# A nanobody against an HD domain-containing protein

The nanobody covers a mostly helical surface on an HD domain-containing protein from Actinomycetes. Acidic and basic side chains share this surface with a nonpolar patch of methionine, valine and leucine.

Target sequence: MAKQAATLTDVLGHDADLVTASAWLHDIGYSPALAETGFHPLDGARYLRRVERADERLCSLVAHHSGAMVEAEERGMLDELTGEFPLPDPELLSALTYSDMTTGPDGTHLPVERRLSEILERYAPGDLVHRAVTRSRPDLVKAVRSVEARESALRRPAGRTTRSADVGRGRSL

Starting binder: QVQLQESGGGLVQPGGSLRLSCAASGTLEDIQYLGWYRQAPGKERELVASISSGGSTGYAESVEGRFTISRDNVKNTLYLQMNSLKPEDTAMYYCRDYGTNSWGQGTQVTVSS

This is the structural model for those sequences.
């Protein structure tokens, strides 16, 4: 199926490149050369802003990716994160969350539930990241489901309803 | 754009309860991260409780088990139920919408024996 697929590109339009870039860059703050606070969304976003002079929307997507506000709260860094980087457009942030939460470490597609289990298995239940991901779970699942629903609607609008069967569009005129 | 207005503060004895409300004049139900903050005299403002649009909640250790944050998207209102109040809970309480970085004007809670 062609990229088919009414992919996130079709959902996002011209912002697809921004979300793609943020998906490639969201974890750069783990690099030892970039790590300042040890909180990788903030460290990565600061690097992109200060050194690369990247688009502020990209910086905010990296800063807030995949439940970063909840993790920042667990770290006592919520005011620092939100004071420096505004929340991005919710549709873009949901698309980034979808990409992160449905891609395994080897780049293969996983259901969000499997991806979350894989993350949680890497940390002890008392670990800060385990607590943060456990708290974020409903938000992360909601974001993934919202993107899946939009993708499904775009892939099948004419075939499902069409002109022939669906009341909503088939109204001949 | 969101305008926030707190209410429900007052004077209460130790061990008492209060429920704070934060009425929003915009669309609260969208993707927002909401919080209650407090500031005691001479202290920095601190996060007390948070709630996400997905319903995940967080609490400062000092209030966990005693305070409950909730939201009613139909009434566009954020709540903080405060039970087992202590003198150290005395502060001005603020609600915050992180999405628009909006703050309310605050409501005073005084816990005094």
């Amino acid at each position: 199926m062609a990229k088919q697929a009414a992919t996130l590109t079709d959902v996002l339009g011209h912002d697809a490149d921004l979300v793609t870039a943020s998906a490639w860059l969201h974890d750069i703050g783990y690099s030892p050369a970039l790590a300042e606070t040890g909180f990788h969304p903030l460290d990565g976003a600061r690097y992109l802003r200060r050194v690369e002079r990247a688009d502020e929307r990209l910086c905010s997507l990296v800063a807030h990716h995949s439940g970063a506000m909840v993790e920042a709260e667990e770290r006592g860094m919520l005011d620092e994160l939100t004071g420096e980087f505004p929340l991005p457009d919710p549709e873009l942030l949901s698309a980034l969350t979808y990409s992160d939460m449905t891609t395994g470490p080897d780049g293969t597609h996983l259901p969000v539930e499997r991806r979350l289990s894989e993350i949680l298995e890497r940390y002890a239940p008392g670990d800060l990241v385990h607590r943060a991901v456990t708290r974020s779970r409903p938000d992360l699942v909601k974001a993934v489901r919202s993107v899946e629903a939009r993708e499904s609607a775009l892939r099948r609008p004419a075939g499902r309803t069409t002109r022939s069967a669906d009341v909503g569009r088939g109204r001949s005129l | 754009q969101v305008q926030l207005q707190e209410s429900g503060g007052g004077l209460v004895q130790p061990g008492g309860s209060l429920r704070l409300s934060c009425a929003a004049s915009g669309t609260l139900e969208d993707i927002q991260y909401l919080g209650w903050y407090r500031q005691a005299p001479g202290k920095e403002r601190e996060l007390v409780a948070s709630i996400s649009s997905g319903g995940s909640t967080g609490y400062a250790e000092s209030v966990e088990g005693r305070f409950t944050i909730s939201r009613d998207n139909v009434k566009n209102t954020l709540y903080l139920q405060m039970n087992s109040l202590k003198p150290e809970d005395t502060a001005m309480y603020y609600c915050r919408d992180y999405g628009t970085n909006s703050w309310g004007q605050g409501t005073q809670v005084t816990v005094s024996s």

Structures and outcomes alike come from computation, so they are plausible estimates rather than measurements. Numbering runs sequentially along each chain, not by an antibody scheme.

At the start, binder Tyr33 and Tyr98, in loops CDR1 and CDR3, cover target Met69, Val70 and Leu78. The CDR2 loop hydrogen-bonds to target Glu73, Arg135 and Asp139, while binder Arg96 pairs with target Asp79. Each candidate makes swaps in the baseline, the best binder so far.

## CDR2 and its neighbours

Problem: Does glycine 54 to serine improve predicted binding?

Solution: No, predicted binding stays about the same, and the baseline stands. Binder Ser54 keeps the backbone hydrogen bond to target Asp139, adds a side-chain bond to it and touches target Pro138. These added contacts bring no clear benefit.

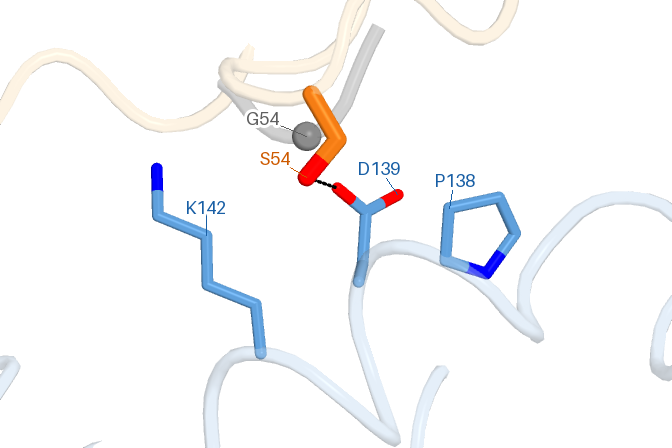
Glycine 54 to serine, with the old residue gray, the new one orange, and target Pro138, Asp139 and Lys142 blue. Throughout, dashed lines are the polar contacts of just the one model drawn; the text counts only contacts that most of the models share.

Problem: Would glycine 55 to histidine hurt the modelled grip?

Solution: No, binding is expected to hold steady, and the swap is not kept. Either residue only grazes target Asp139. Elsewhere, binder Gln32 gains contact with target Pro90, while binder Tyr37 loses its packing against target Asp79.

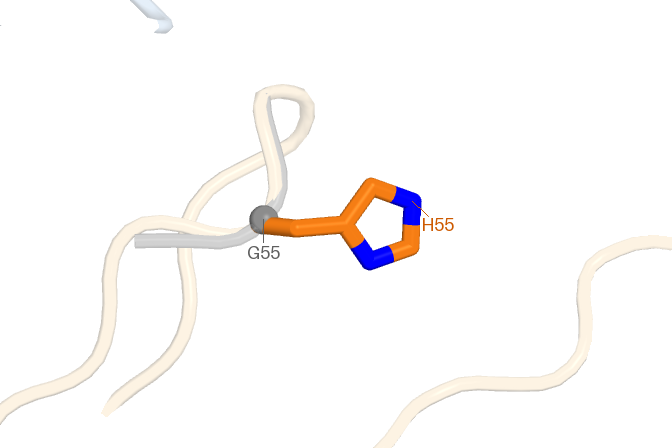
Glycine 55 to histidine, with no target residue near enough to draw.

Problem: Do aspartate 30 to asparagine and glycine 58 to phenylalanine raise, lower or preserve predicted binding?

Solution: They lower it sharply in the prediction, leaving no reliable placement for the binder. In the baseline, binder Asp30 has no steady contact and Gly58 skims target Glu73 and Arg135. A ring may not fit there, though neither swap is isolated.

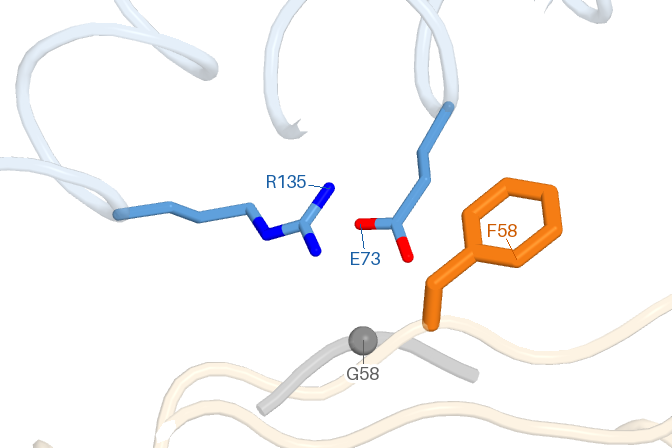
Glycine 58 to phenylalanine beside target Glu73 and Arg135.

Problem: Does glycine 54 to phenylalanine improve computed binding?

Solution: No, computed binding is far worse, and the binder's position becomes uncertain. Since serine is tolerated, the bulky nonpolar ring may be a poor neighbour for target Asp139, which the glycine backbone bonds to.

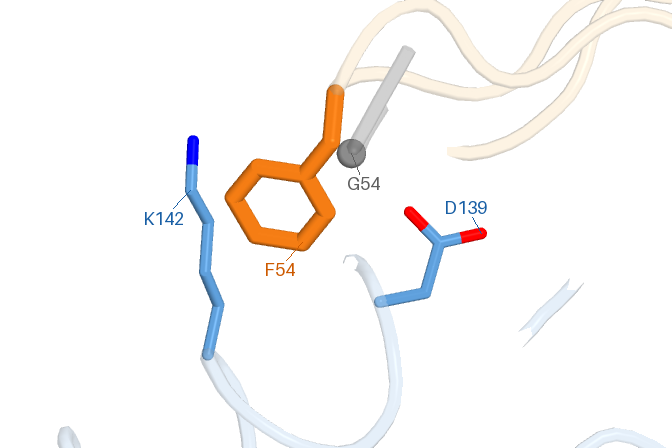
Glycine 54 to phenylalanine near target Asp139 and Lys142.

Problem: Would glycine 54 to asparagine, glycine 58 to glutamine and arginine 96 to histidine hurt the predicted grip?

Solution: Yes, predicted binding weakens greatly, and no convincing complex forms. Binder Arg96 normally makes a salt bridge to target Asp79 and a hydrogen bond to target Thr82. Shorter, mostly neutral histidine is unlikely to replace it, but either glycine swap could also matter.

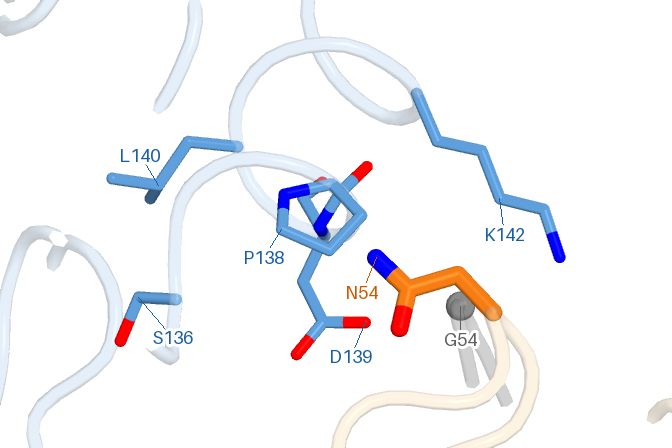
Glycine 54 to asparagine, laid onto the baseline pose near target Pro138, Asp139 and Lys142.

## CDR1, position 58 and the nonpolar patch

Problem: Do isoleucine 31 to phenylalanine and tyrosine 33 to phenylalanine raise, lower or preserve modelled binding?

Solution: They raise modelled binding, and both enter the baseline. Binder Phe33 still rests against target Met69, but loses tyrosine's contact with target Val70 and hydrogen bond to target Glu73. Binder Phe31 has no steady partner, and Gln32 takes over isoleucine's contact with target Pro90. These changes, mostly losses, do not explain the gain.

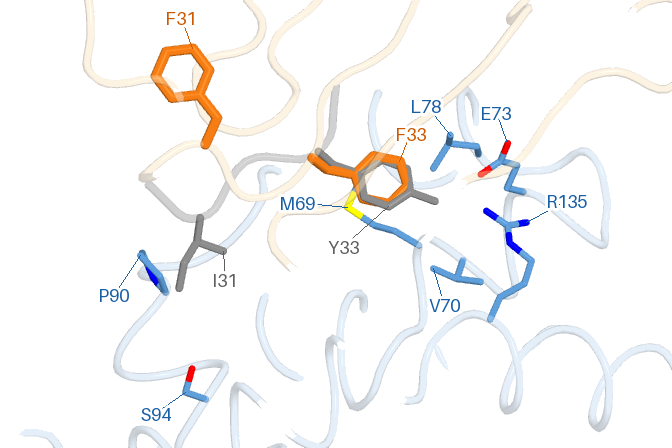
Isoleucine 31 and tyrosine 33 to phenylalanine, with target Met69, Val70, Glu73 and Pro90.

Problem: Does glycine 58 to glutamine alone improve predicted binding?

Solution: No, predicted binding is far worse, with no dependable pose. This isolates binder position 58, where glycine only brushes target Glu73 and Arg135. The site probably needs glycine's small size or backbone freedom.

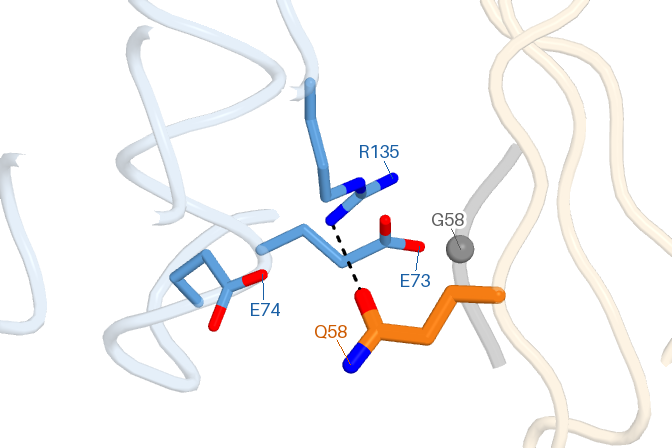
Glycine 58 to glutamine beside target Glu73, Glu74 and Arg135.

Problem: Would phenylalanine 33 to serine with glycine 58 to alanine hurt the computed grip?

Solution: Yes, computed binding falls steeply, and the binder finds no clear seat. Serine removes the ring that lies against target Met69, and even alanine may be too much at binder position 58. Either could be responsible.

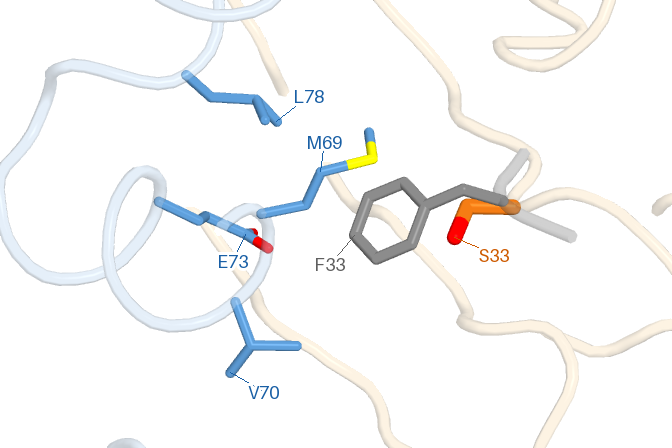
Phenylalanine 33 to serine, laid onto the baseline pose by target Met69, Val70, Glu73 and Leu78.

## The Asp139 helix and the CDR3 contacts

Problem: Do glycine 54 to glutamine, threonine 57 to glutamine and tyrosine 98 to phenylalanine raise, lower or preserve predicted binding?

Solution: They raise predicted binding, and all are carried forward. Binder Gln54 keeps its backbone bond and now lies along target Pro138, Asp139 and Lys142. Binder Gln57 retains the backbone bond to target Arg135, and binder Phe98 covers target Met69, Leu78 and Thr82 as tyrosine does. Hydrogen bonds are also gained from binder Ser53 to target Asp139 and regained from binder Arg96 to target Thr82. No swap can be credited alone.

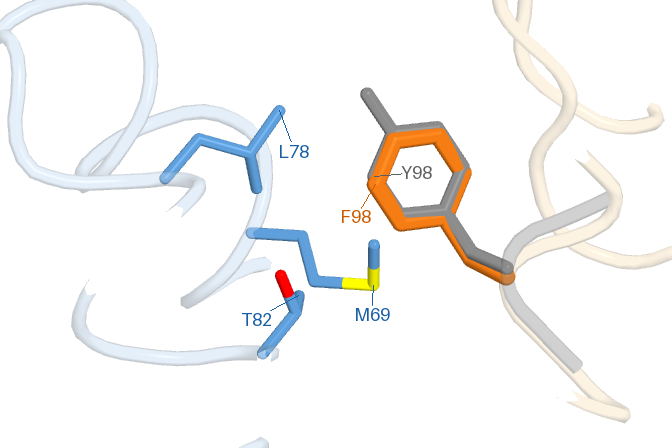
Tyrosine 98 to phenylalanine with target Met69, Leu78 and Thr82.

Problem: Does serine 56 to asparagine improve modelled binding?

Solution: No, modelled binding is far worse. Binder Asn56 keeps serine's bond to the backbone of target Arg135 and adds hydrogen bonding and packing with that residue. However, binder Ser53 loses its bond to target Asp139, suggesting that the larger side chain disturbs the loop's fit.

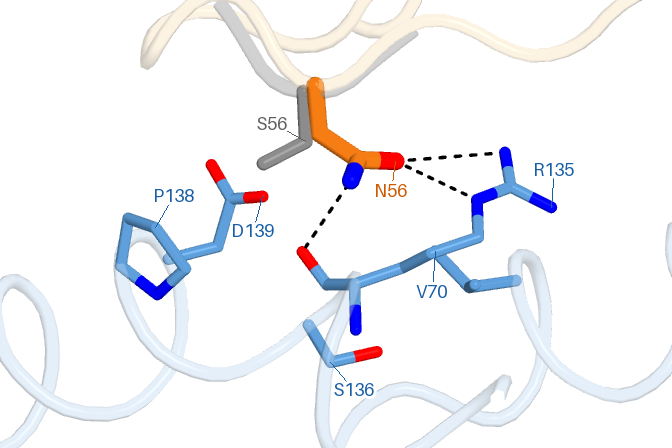
Serine 56 to asparagine near target Arg135, Pro138 and Asp139.

Problem: Would glutamine 32 to lysine, glycine 58 to aspartate and glycine 99 to asparagine hurt the predicted grip?

Solution: Yes, binding is expected to weaken severely, and the pose is unresolved. In the baseline, binder Gln32 meets target Leu87 and Pro90, while binder Gly99 grazes that leucine. Aspartate would put negative charge near target Glu73 at an already sensitive position, making it a likely but unproven cause.

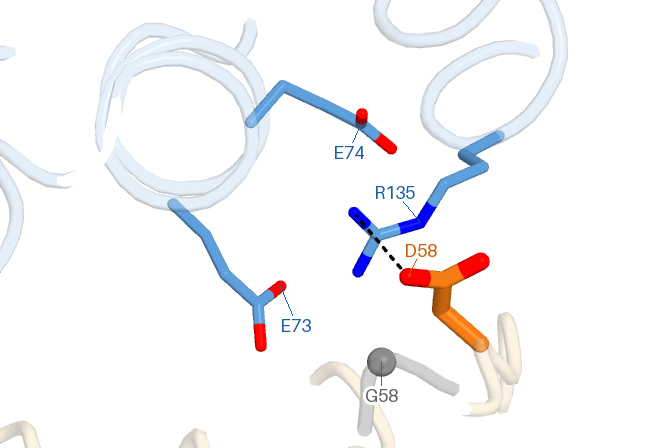
Glycine 58 to aspartate beside target Glu73, Glu74 and Arg135.

Problem: Do glutamine 54 to arginine and phenylalanine 98 to tyrosine raise, lower or preserve computed binding?

Solution: They lower computed binding greatly, leaving no trustworthy arrangement. The starting binder accommodates Tyr98 on the nonpolar patch, so suspicion falls on arginine. It would bring positive charge to where glutamine touches target Lys142.

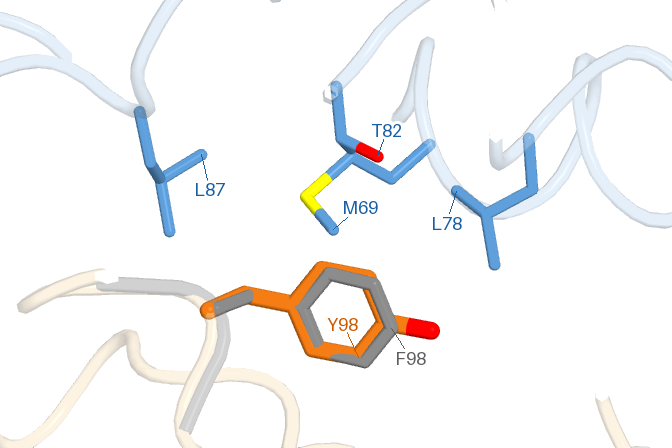
Phenylalanine 98 to tyrosine, laid onto the baseline pose by target Met69, Leu78, Thr82 and Leu87.

Problem: Do serine 50 to aspartate, glutamine 54 to alanine and arginine 96 to threonine improve predicted binding?

Solution: No, predicted binding is far worse, and the binder cannot be placed reliably. Each swap has a plausible cost. Aspartate replaces a hydrogen-bond partner of target Glu73 with a like charge, alanine shortens the side chain lying along target Pro138 and Lys142, and threonine cannot form a salt bridge with target Asp79.

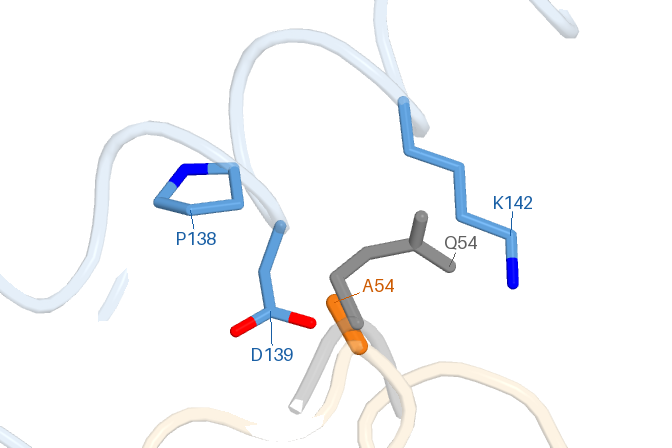
Glutamine 54 to alanine with target Pro138, Asp139 and Lys142.

Problem: Would phenylalanine 98 to tryptophan hurt the modelled grip?

Solution: Yes, modelled binding drops sharply, without a settled pose. Phenylalanine and tyrosine both fit against target Met69, Leu78 and Thr82, so tryptophan's double ring probably exceeds the available space.

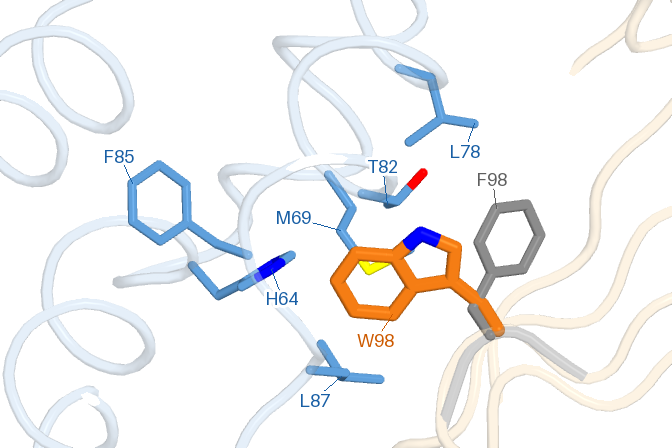
Phenylalanine 98 to tryptophan, laid onto the baseline pose among target Met69, Leu78, Thr82, Phe85 and Leu87.

Problem: Do serine 52 to threonine and arginine 96 to histidine raise, lower or preserve predicted binding?

Solution: They lower predicted binding by a wide margin. Binder Thr52 keeps the hydrogen bond to target Asp139 and adds packing. Binder His96 loses arginine's links to target Asp79 and Thr82 and gains nothing steady, which makes it the likelier cause.

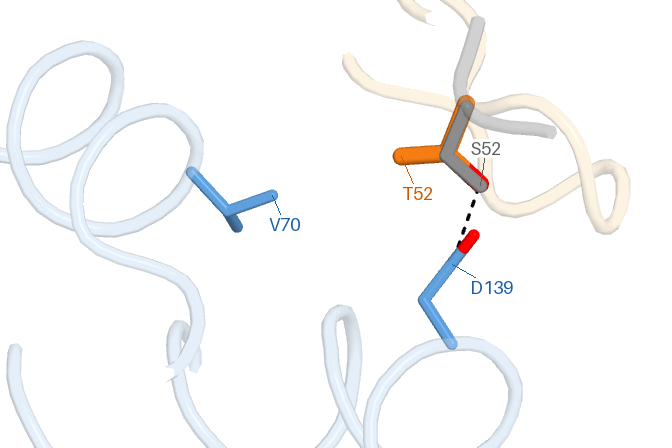
Serine 52 to threonine beside target Val70 and Asp139.

## Around target Glu73 and Leu87

Problem: Does tyrosine 59 to glycine improve computed binding?

Solution: Yes, computed binding rises, and the swap joins the baseline. Tyrosine hardly reaches target Glu73, whereas glycine bonds to it through the backbone. Farther away, binder Asp30 gains a salt bridge to target Lys142, and binder Phe31 settles against target Leu87 and Leu93. Removing the ring may let the whole binder seat differently.

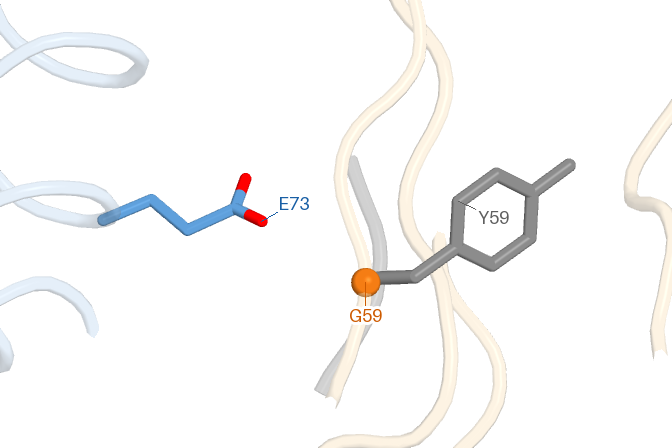
Tyrosine 59 to glycine beside target Glu73.

Problem: Would glycine 59 to arginine, phenylalanine 98 to tyrosine and glycine 99 to arginine hurt the predicted grip?

Solution: Yes, predicted binding weakens. Binder Tyr98 keeps phenylalanine's contacts, but binder positions 59 and 99 lose their backbone bonds to target Glu73 and Leu87, respectively. Binder Phe31 also leaves target Leu87 and Leu93, and binder Phe33 leaves target Leu78. This points toward the arginines without separating them.

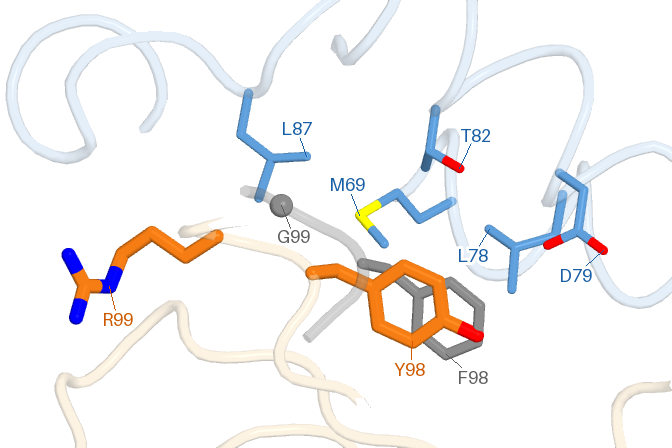
Phenylalanine 98 to tyrosine and glycine 99 to arginine, with target Met69, Leu78, Thr82 and Leu87.

Problem: Do phenylalanine 33 to leucine, arginine 96 to lysine and glycine 99 to histidine raise, lower or preserve modelled binding?

Solution: They lower modelled binding greatly. Binder Leu33 holds target Met69 and Leu78 but loses Val70. Binder Lys96 keeps the salt bridge to target Asp79 but not the bond to Thr82. Binder His99 trades a backbone bond with target Leu87 for packing, and binder Gly59 loses its bond to target Glu73. Several small losses may add up.

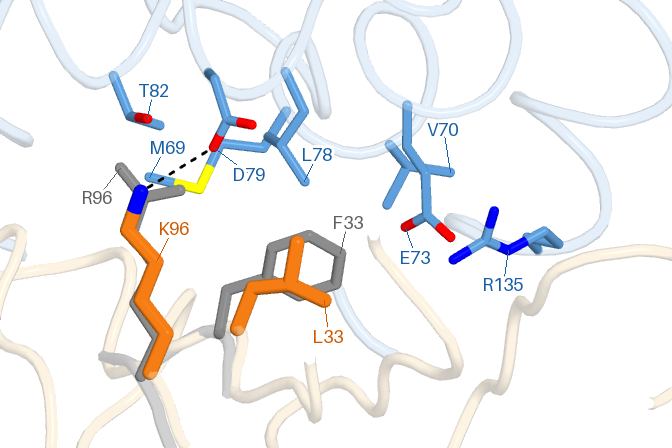
Phenylalanine 33 to leucine and arginine 96 to lysine, with target Met69, Val70, Leu78, Asp79 and Thr82.

## The whole interface

The best design carries isoleucine 31 and tyrosines 33 and 98 to phenylalanine, glycine 54 and threonine 57 to glutamine, and tyrosine 59 to glycine. It is predicted to bind far better than the start, with a confidently modelled interface.

Final binder: QVQLQESGGGLVQPGGSLRLSCAASGTLEDFQFLGWYRQAPGKERELVASISSQGSQGGAESVEGRFTISRDNVKNTLYLQMNSLKPEDTAMYYCRDFGTNSWGQGTQVTVSS

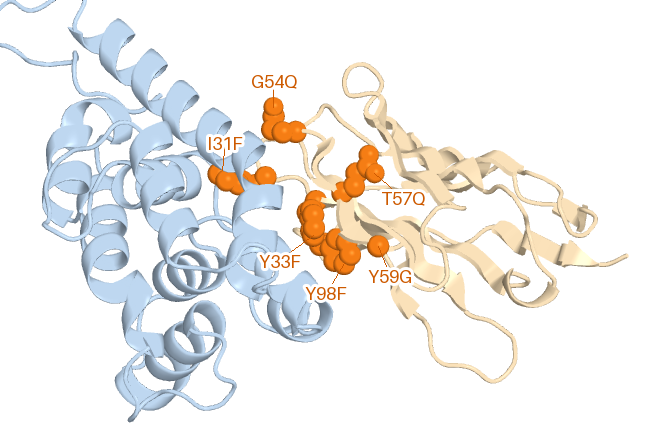
The final complex, with the target pale blue, the binder pale orange and side chains that differ from the start as orange spheres.

On the nonpolar surface, the predictions favor phenylalanine at binder positions 31, 33 and 98, although each arrives alongside other swaps. Binder Phe31 ends up among target Leu87, Pro90, Leu93, Ser94 and Ala143, while the other rings share target Met69 and Leu78.

On the polar surface, they favor binder Arg96 and Tyr37 facing target Asp79, and binder Asp30 facing target Lys142. Small serines at binder positions 50, 52, 53 and 56 supply hydrogen bonds to target Glu73, Arg135 and Asp139, with binder Gln54 lying along the helix. Glycine is favored at binder position 58, and at 59 and 99, where the backbone makes the bonds.

The clearest predicted penalties, each from a lone swap, come from binder Phe54, Asn56, Gln58 and Trp98. Every candidate that replaces binder Gly58, Arg96 or Gly99 also fares worse, though the last two are changed only in combinations.